Mutational analysis of a minibinder against Pyropia yezoensis ycf83

The starting design was an 89-residue minibinder that sat with its first two helices against a short helix and the neighbouring loops of its target, the uncharacterized protein ycf83 from Pyropia yezoensis. None of these binders was made or assayed; all structures and binding effects are predictions.

Target sequence: MEGNMGFITITKPALKQIAILKNDHENDVHLRIGVRQGGCSGMSYSMNFEHVDKLKDTDERLRLDNFSVVCDPKSLLYLYGLSLDFSSELIGGGFQFSNPNASQTCGCGKSFSG

Starting binder sequence: ELRIRKSERRPYLVAFFSLIFAARASSSAEARRLADELFQLGVDNFHGEDGEFIYSPADARRLERLEARIRRLVSPREIERERRRLAAR

Binder residues L13, F17, F39, V43, F46, F53 and L86 covered a hydrophobic patch formed by target P73, L76, L77, Y78 and Y80. On one side, binder R9 and R10 formed salt bridges with target E60; on the other, binder F21 and R24 met the target loop containing P100 and N101. Each trial mutated the best binder so far, termed the parent, and was compared with it.

1. The mutations were R to N at position 10, F to D at position 17 and A to S at position 88. R10 had engaged target E60 and R61, F17 had rested against target L77 and Y80, and A88 had no stable contact. The predicted loss was large, and the binder could not be placed reliably. Removing a salt bridge and putting a carboxylate against a hydrophobic patch were both plausible causes.

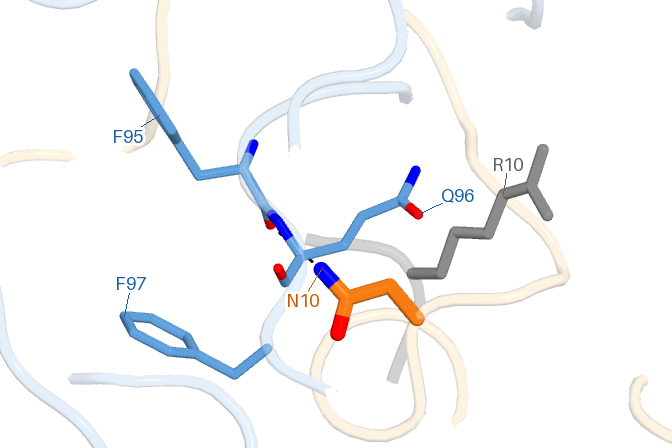
R to N at position 10 with target F95, Q96 and F97, the parent overlaid on the new pose (old side chain gray, new orange, target residues blue). In every panel, a dashed line is a polar contact in that particular model; the text goes by what most predictions agree on, which may be fewer bonds.

2. This trial combined F to R at position 17, F to L at position 21 and G to D at position 51. F17 had contacted target L77 and Y80, F21 had met target P100, and G51 had grazed target T58 and P73. The variant underperformed in silico. In a shifted pose, R17 hydrogen-bonded to the target backbone, L21 met target N99 and D51 paired with target K56. Binder R9, R10 and R24 each lost a backbone hydrogen bond, which may have outweighed these additions.

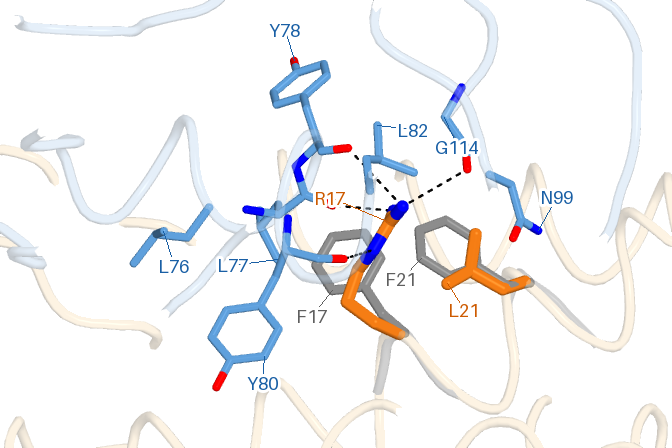
F to R at position 17 and F to L at position 21 with target L77, Y80 and N99, the parent overlaid on the new pose.

3. L to Y at position 13 accompanied V to I at position 14 and F to I at position 46. L13 had touched target L76 and Y80, V14 had brushed target Y80, and F46 had covered target P73 and L77. The predicted effect was negative. Y13 added contacts with target F7 and P73, but I46 touched only target K74, and binder R10 lost its salt bridge. Either loss could have contributed.

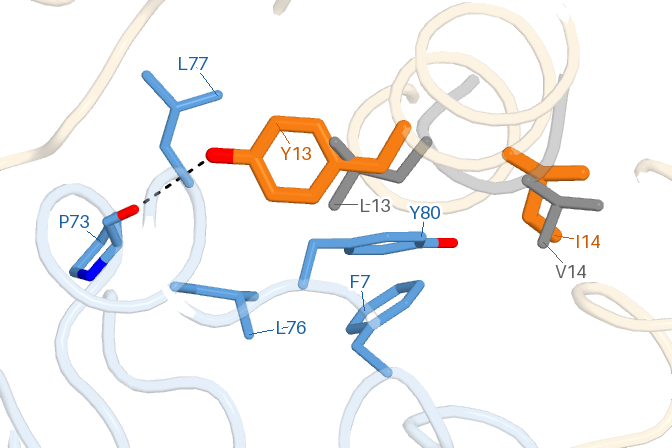
L to Y at position 13 and V to I at position 14, with target F7, P73 and Y80.

4. F to Y at position 46 altered a loop residue lying against target P73 and L77. Predicted binding was essentially unchanged, and the parent was retained. Y46 kept both contacts and hydrogen-bonded to the P73 backbone, a benefit perhaps offset by backbone bonds lost from binder R9 and R10.

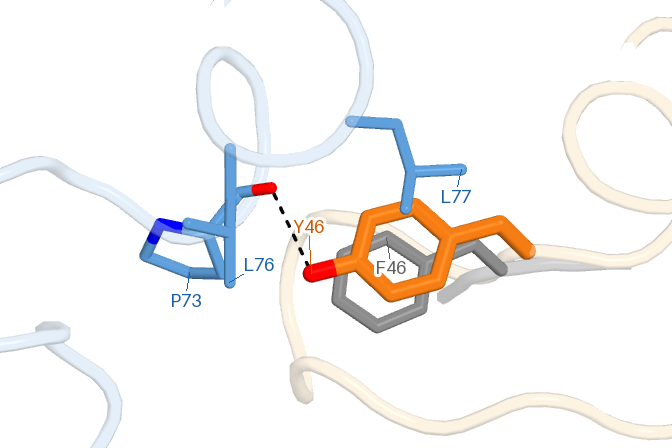
F to Y at position 46, with target P73, L76 and L77.

5. R to Q at position 24 replaced a first-helix residue hydrogen-bonded to target N101 and the P100 backbone. The mutation was predicted to diminish binding. Q24 engaged target Q104 instead, and binder F21 left target P100, suggesting that arginine's reach helped to hold this edge in place.

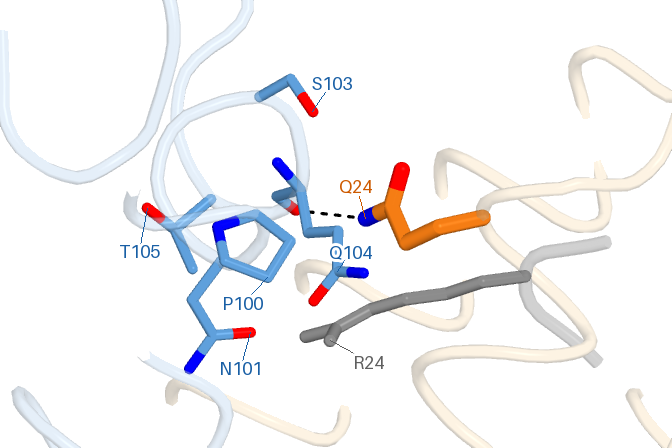
R to Q at position 24, with target P100, N101 and Q104.

6. R to Y at position 89 changed the last residue, which had only skimmed target N4. The predicted effect was neutral, and the mutation was not kept. Y89 lay against target N4, M5, G6 and L62, but contacts between probably flexible chain ends may be worth little.

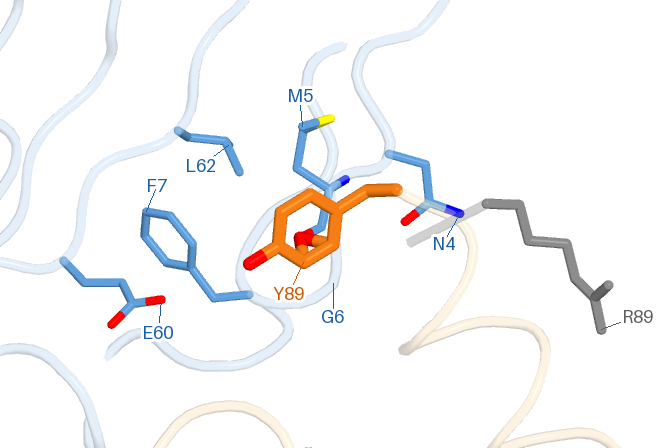
R to Y at position 89 with target N4, M5, G6 and L62, the parent overlaid on the new pose.

7. F to Y at positions 39 and 46 came with Y to F at position 55. F39, in the second helix, had touched target L77, Y78 and N101; F46 had covered target P73 and L77; Y55 had no persistent contact. A slight predicted gain made this variant the parent. Y39 and Y46 hydrogen-bonded to the target backbone at L77 and P73, respectively, while F55 stayed off the interface. Adding hydroxyls while keeping the rings may have helped, although no single mutation could be credited.

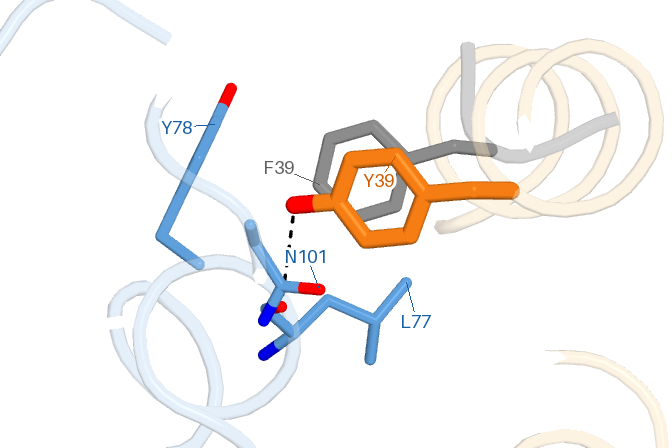
F to Y at position 39, with target L77, Y78 and N101.

8. The mutations were K to L at position 6, Y to H at position 39 and L to V at position 73. K6 had touched target D57 and T58, Y39 had engaged target L77 and N101, and binder L73 had no stable target contact. The variant strongly underperformed in silico. L6 kept the T58 contact and H39 kept both partners, but binder Y46 lost its hydrogen bond. Valine, a poor helix former, may also have weakened the third helix.

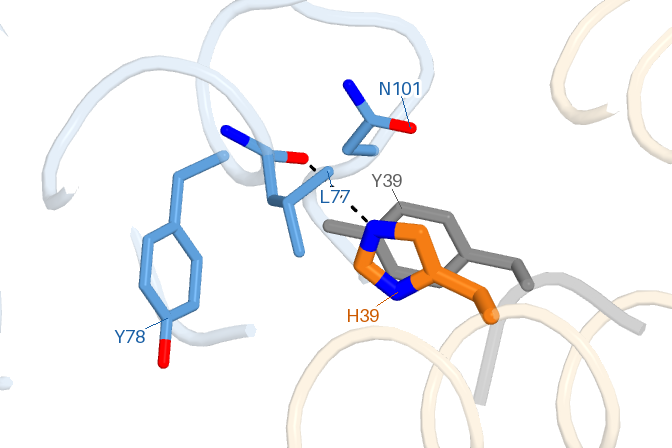
Y to H at position 39, with target L77, Y78 and N101.

9. K to L at position 6 was combined with V to I at position 14 and E to D at position 49. K6 had met target D57 and T58, V14 had grazed target Y80, and E49 had leaned on target K74. The set was predicted to stabilize the complex and was carried forward. L6 touched target T58, I14 remained peripheral, and D49 formed a salt bridge with target K74. The shorter acid may have positioned its charge better, but its contribution was not isolated.

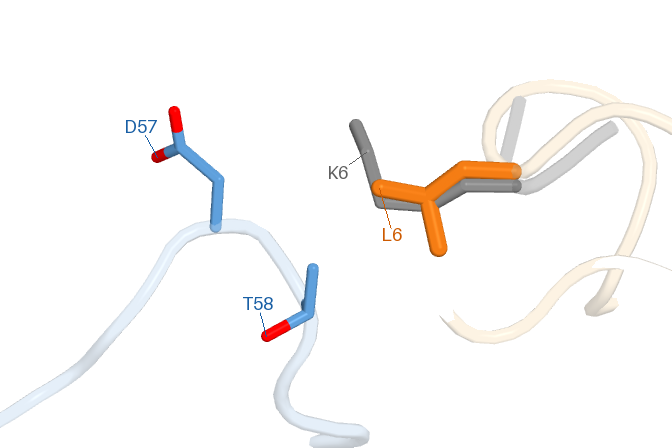
K to L at position 6, with target D57 and T58.

10. Y to F at position 39 removed the hydroxyl bonded to the target L77 backbone. The variant performed about as well as the parent in silico, and tyrosine was retained. F39 still contacted target N101, suggesting that the hydrogen bond contributed little.

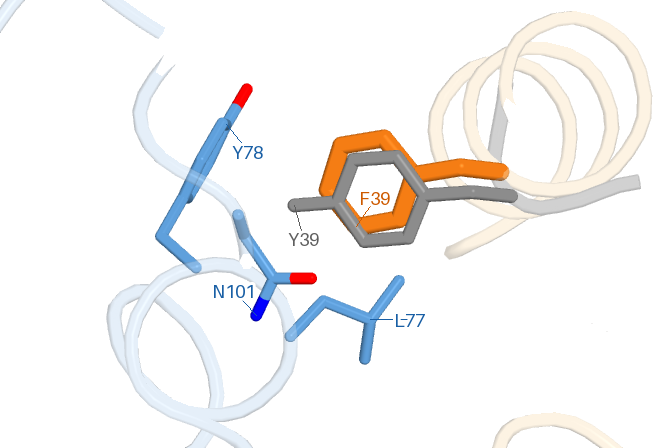
Y to F at position 39, with target L77, Y78 and N101.

11. Y to H at position 39 exchanged the ring that engaged target L77 and N101. The result was a predicted loss. H39 preserved both interactions, although binder L13 lost contact with target L77. Since phenylalanine was tolerated, ring size and hydrophobicity probably mattered more here than hydrogen bonding.

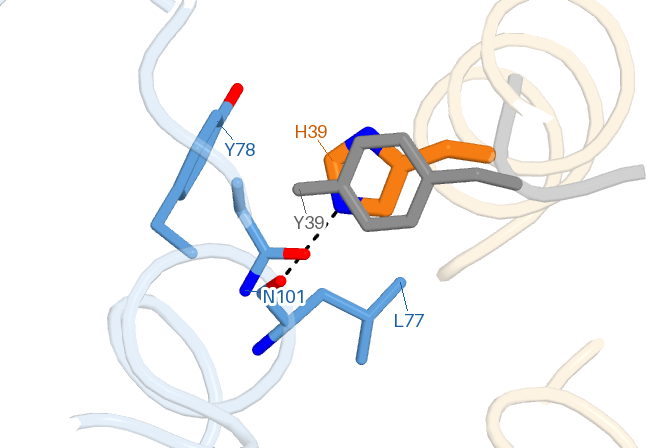
Y to H at position 39, with target L77, Y78 and N101.

12. This trial introduced L to S at position 6, F to M at position 17 and R to V at position 85. L6 had touched target T58, F17 target L77 and Y80, and R85 target M5. The predicted effect was strongly negative. S6 disengaged, M17 kept only target Y80, and V85 merely brushed target N4. Binder R9 also lost its salt bridge, consistent with a loosened first helix.

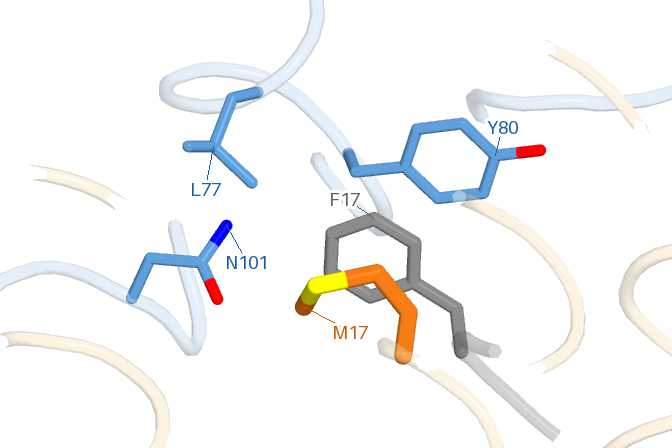
F to M at position 17, with target L77, Y80 and N101.

13. R to S at position 9 accompanied L to F at position 13 and Y to H at position 39. R9 had engaged target T58, D59, E60 and L76; L13 target L76, L77 and Y80; and Y39 target L77 and N101. The combination was predicted to diminish binding sharply, and no reliable pose emerged. Serine's inability to replace the arginine network was a likely factor, possibly compounded by the other mutations.

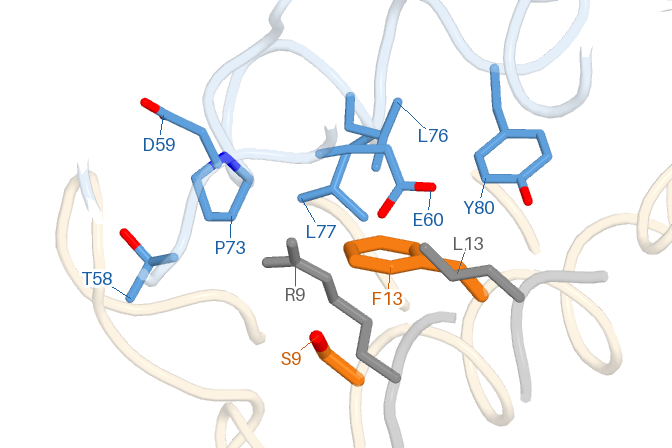
R to S at position 9 and L to F at position 13, with target T58, D59, E60 and L76.

14. F to M at position 17 was tried alone, replacing the ring against target L77 and Y80. It was predicted to destabilize the complex severely. M17 retained only the Y80 contact, and binder R9 lost its bonds to target D59 and E60. A rigid aromatic ring apparently seated the first helix as a flexible chain could not, which could also account for trial 12.

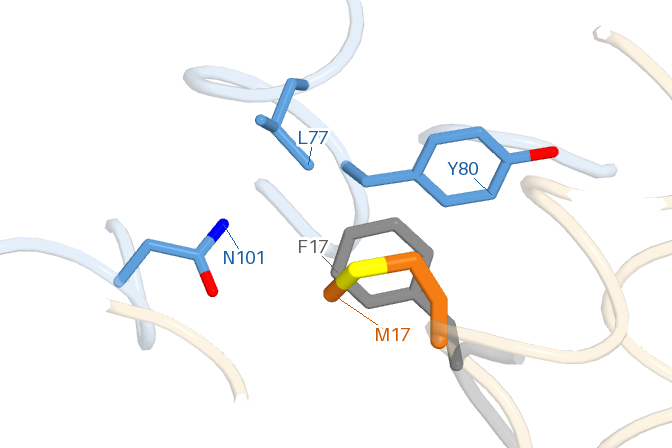
F to M at position 17, with target L77, Y80 and N101.

15. L to Q at position 86 changed a fourth-helix residue resting on target Y80. A large predicted loss followed. Q86 hydrogen-bonded to that tyrosine, while binder L6 and R9 lost contacts with target T58, D59 and E60. A polar bond seemed a poor substitute for nonpolar cover of the ring.

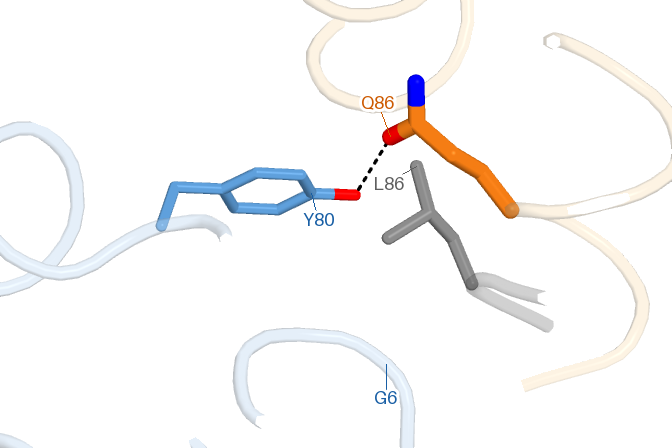
L to Q at position 86, with target G6 and Y80.

16. E to K at position 67 reversed the charge of a third-helix residue with no stable target contact. The variant outperformed the parent in silico and replaced it. K67 also stayed off the interface, so the contacts did not explain the result; an electrostatic effect within the binder or at longer range was possible.

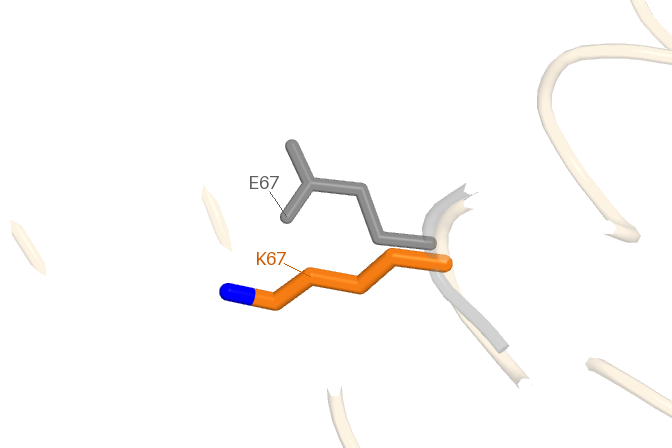
E to K at position 67, with no target residue close enough to be drawn.

17. The mutations were L to S at position 6, L to F at position 13 and Y to K at position 46. L6 had touched target T58, L13 target L76, L77 and Y80, and Y46 target P73 and L77. The predicted loss was large. S6 only grazed its partner, F13 kept leucine's contacts, and K46 left target P73 to lie along L77 and Y78. Binder D49 lost its salt bridge, perhaps because the new lysine disturbed its pairing with target K74.

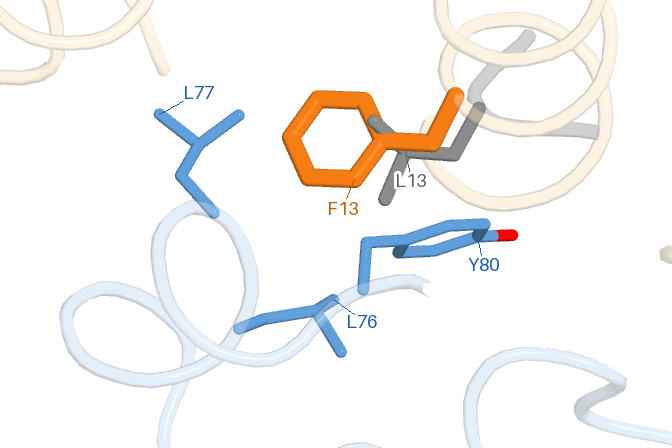
L to F at position 13, with target L76, L77 and Y80.

18. Y to H at position 39 was repeated in the parent carrying K67, where Y39 still engaged target L77 and N101. The predicted effect was negative. As in trial 11, H39 kept both interactions while binder L13 lost target L77, supporting a preference for a larger, less polar ring.

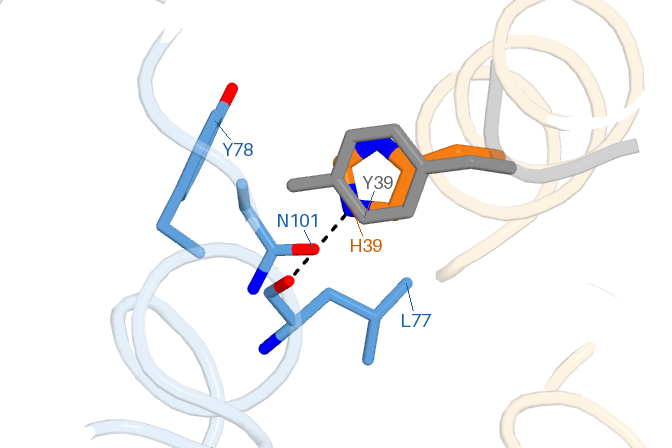
Y to H at position 39, with target L77, Y78 and N101.

The best design came from trial 16. It far outperformed the starting design in silico and had a confidently predicted interface. It carried K to L at position 6, V to I at position 14, F to Y at positions 39 and 46, E to D at position 49, Y to F at position 55 and E to K at position 67.

Final binder sequence: ELRIRLSERRPYLIAFFSLIFAARASSSAEARRLADELYQLGVDNYHGDDGEFIFSPADARRLERLKARIRRLVSPREIERERRRLAAR

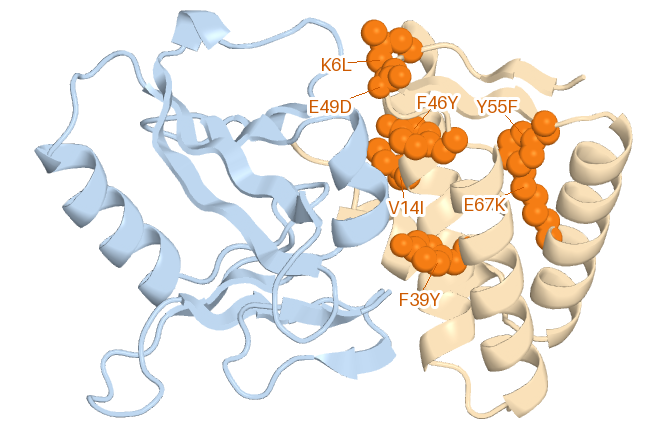
The final complex, with the target pale blue, the binder pale orange and side chains that differ from the start as orange spheres.

The predictions favored nonpolar cover of target P73, L76, L77, Y78 and Y80. In the binder, single mutations supported phenylalanine at position 17, leucine at 86, and tyrosine or phenylalanine at 39 and 46. L13, changed only in combinations, and the untested V43 and F53 completed this core. At the edges, the favored designs placed arginines at 9 and 10 against target E60, phenylalanine at 21 and arginine at 24 against the target P100 loop, and aspartate at 49 against target K74; of these, only R24 was tested alone. Away from the interface, lysine was preferred to glutamate at 67. The predictions disfavored methionine at 17, glutamine at 24 or 86, histidine at 39, and combinations that put a charge at 17 or 46 or shortened R9 or R10. Hydrogen bonds did not appear to compensate for lost hydrophobic contact in the core.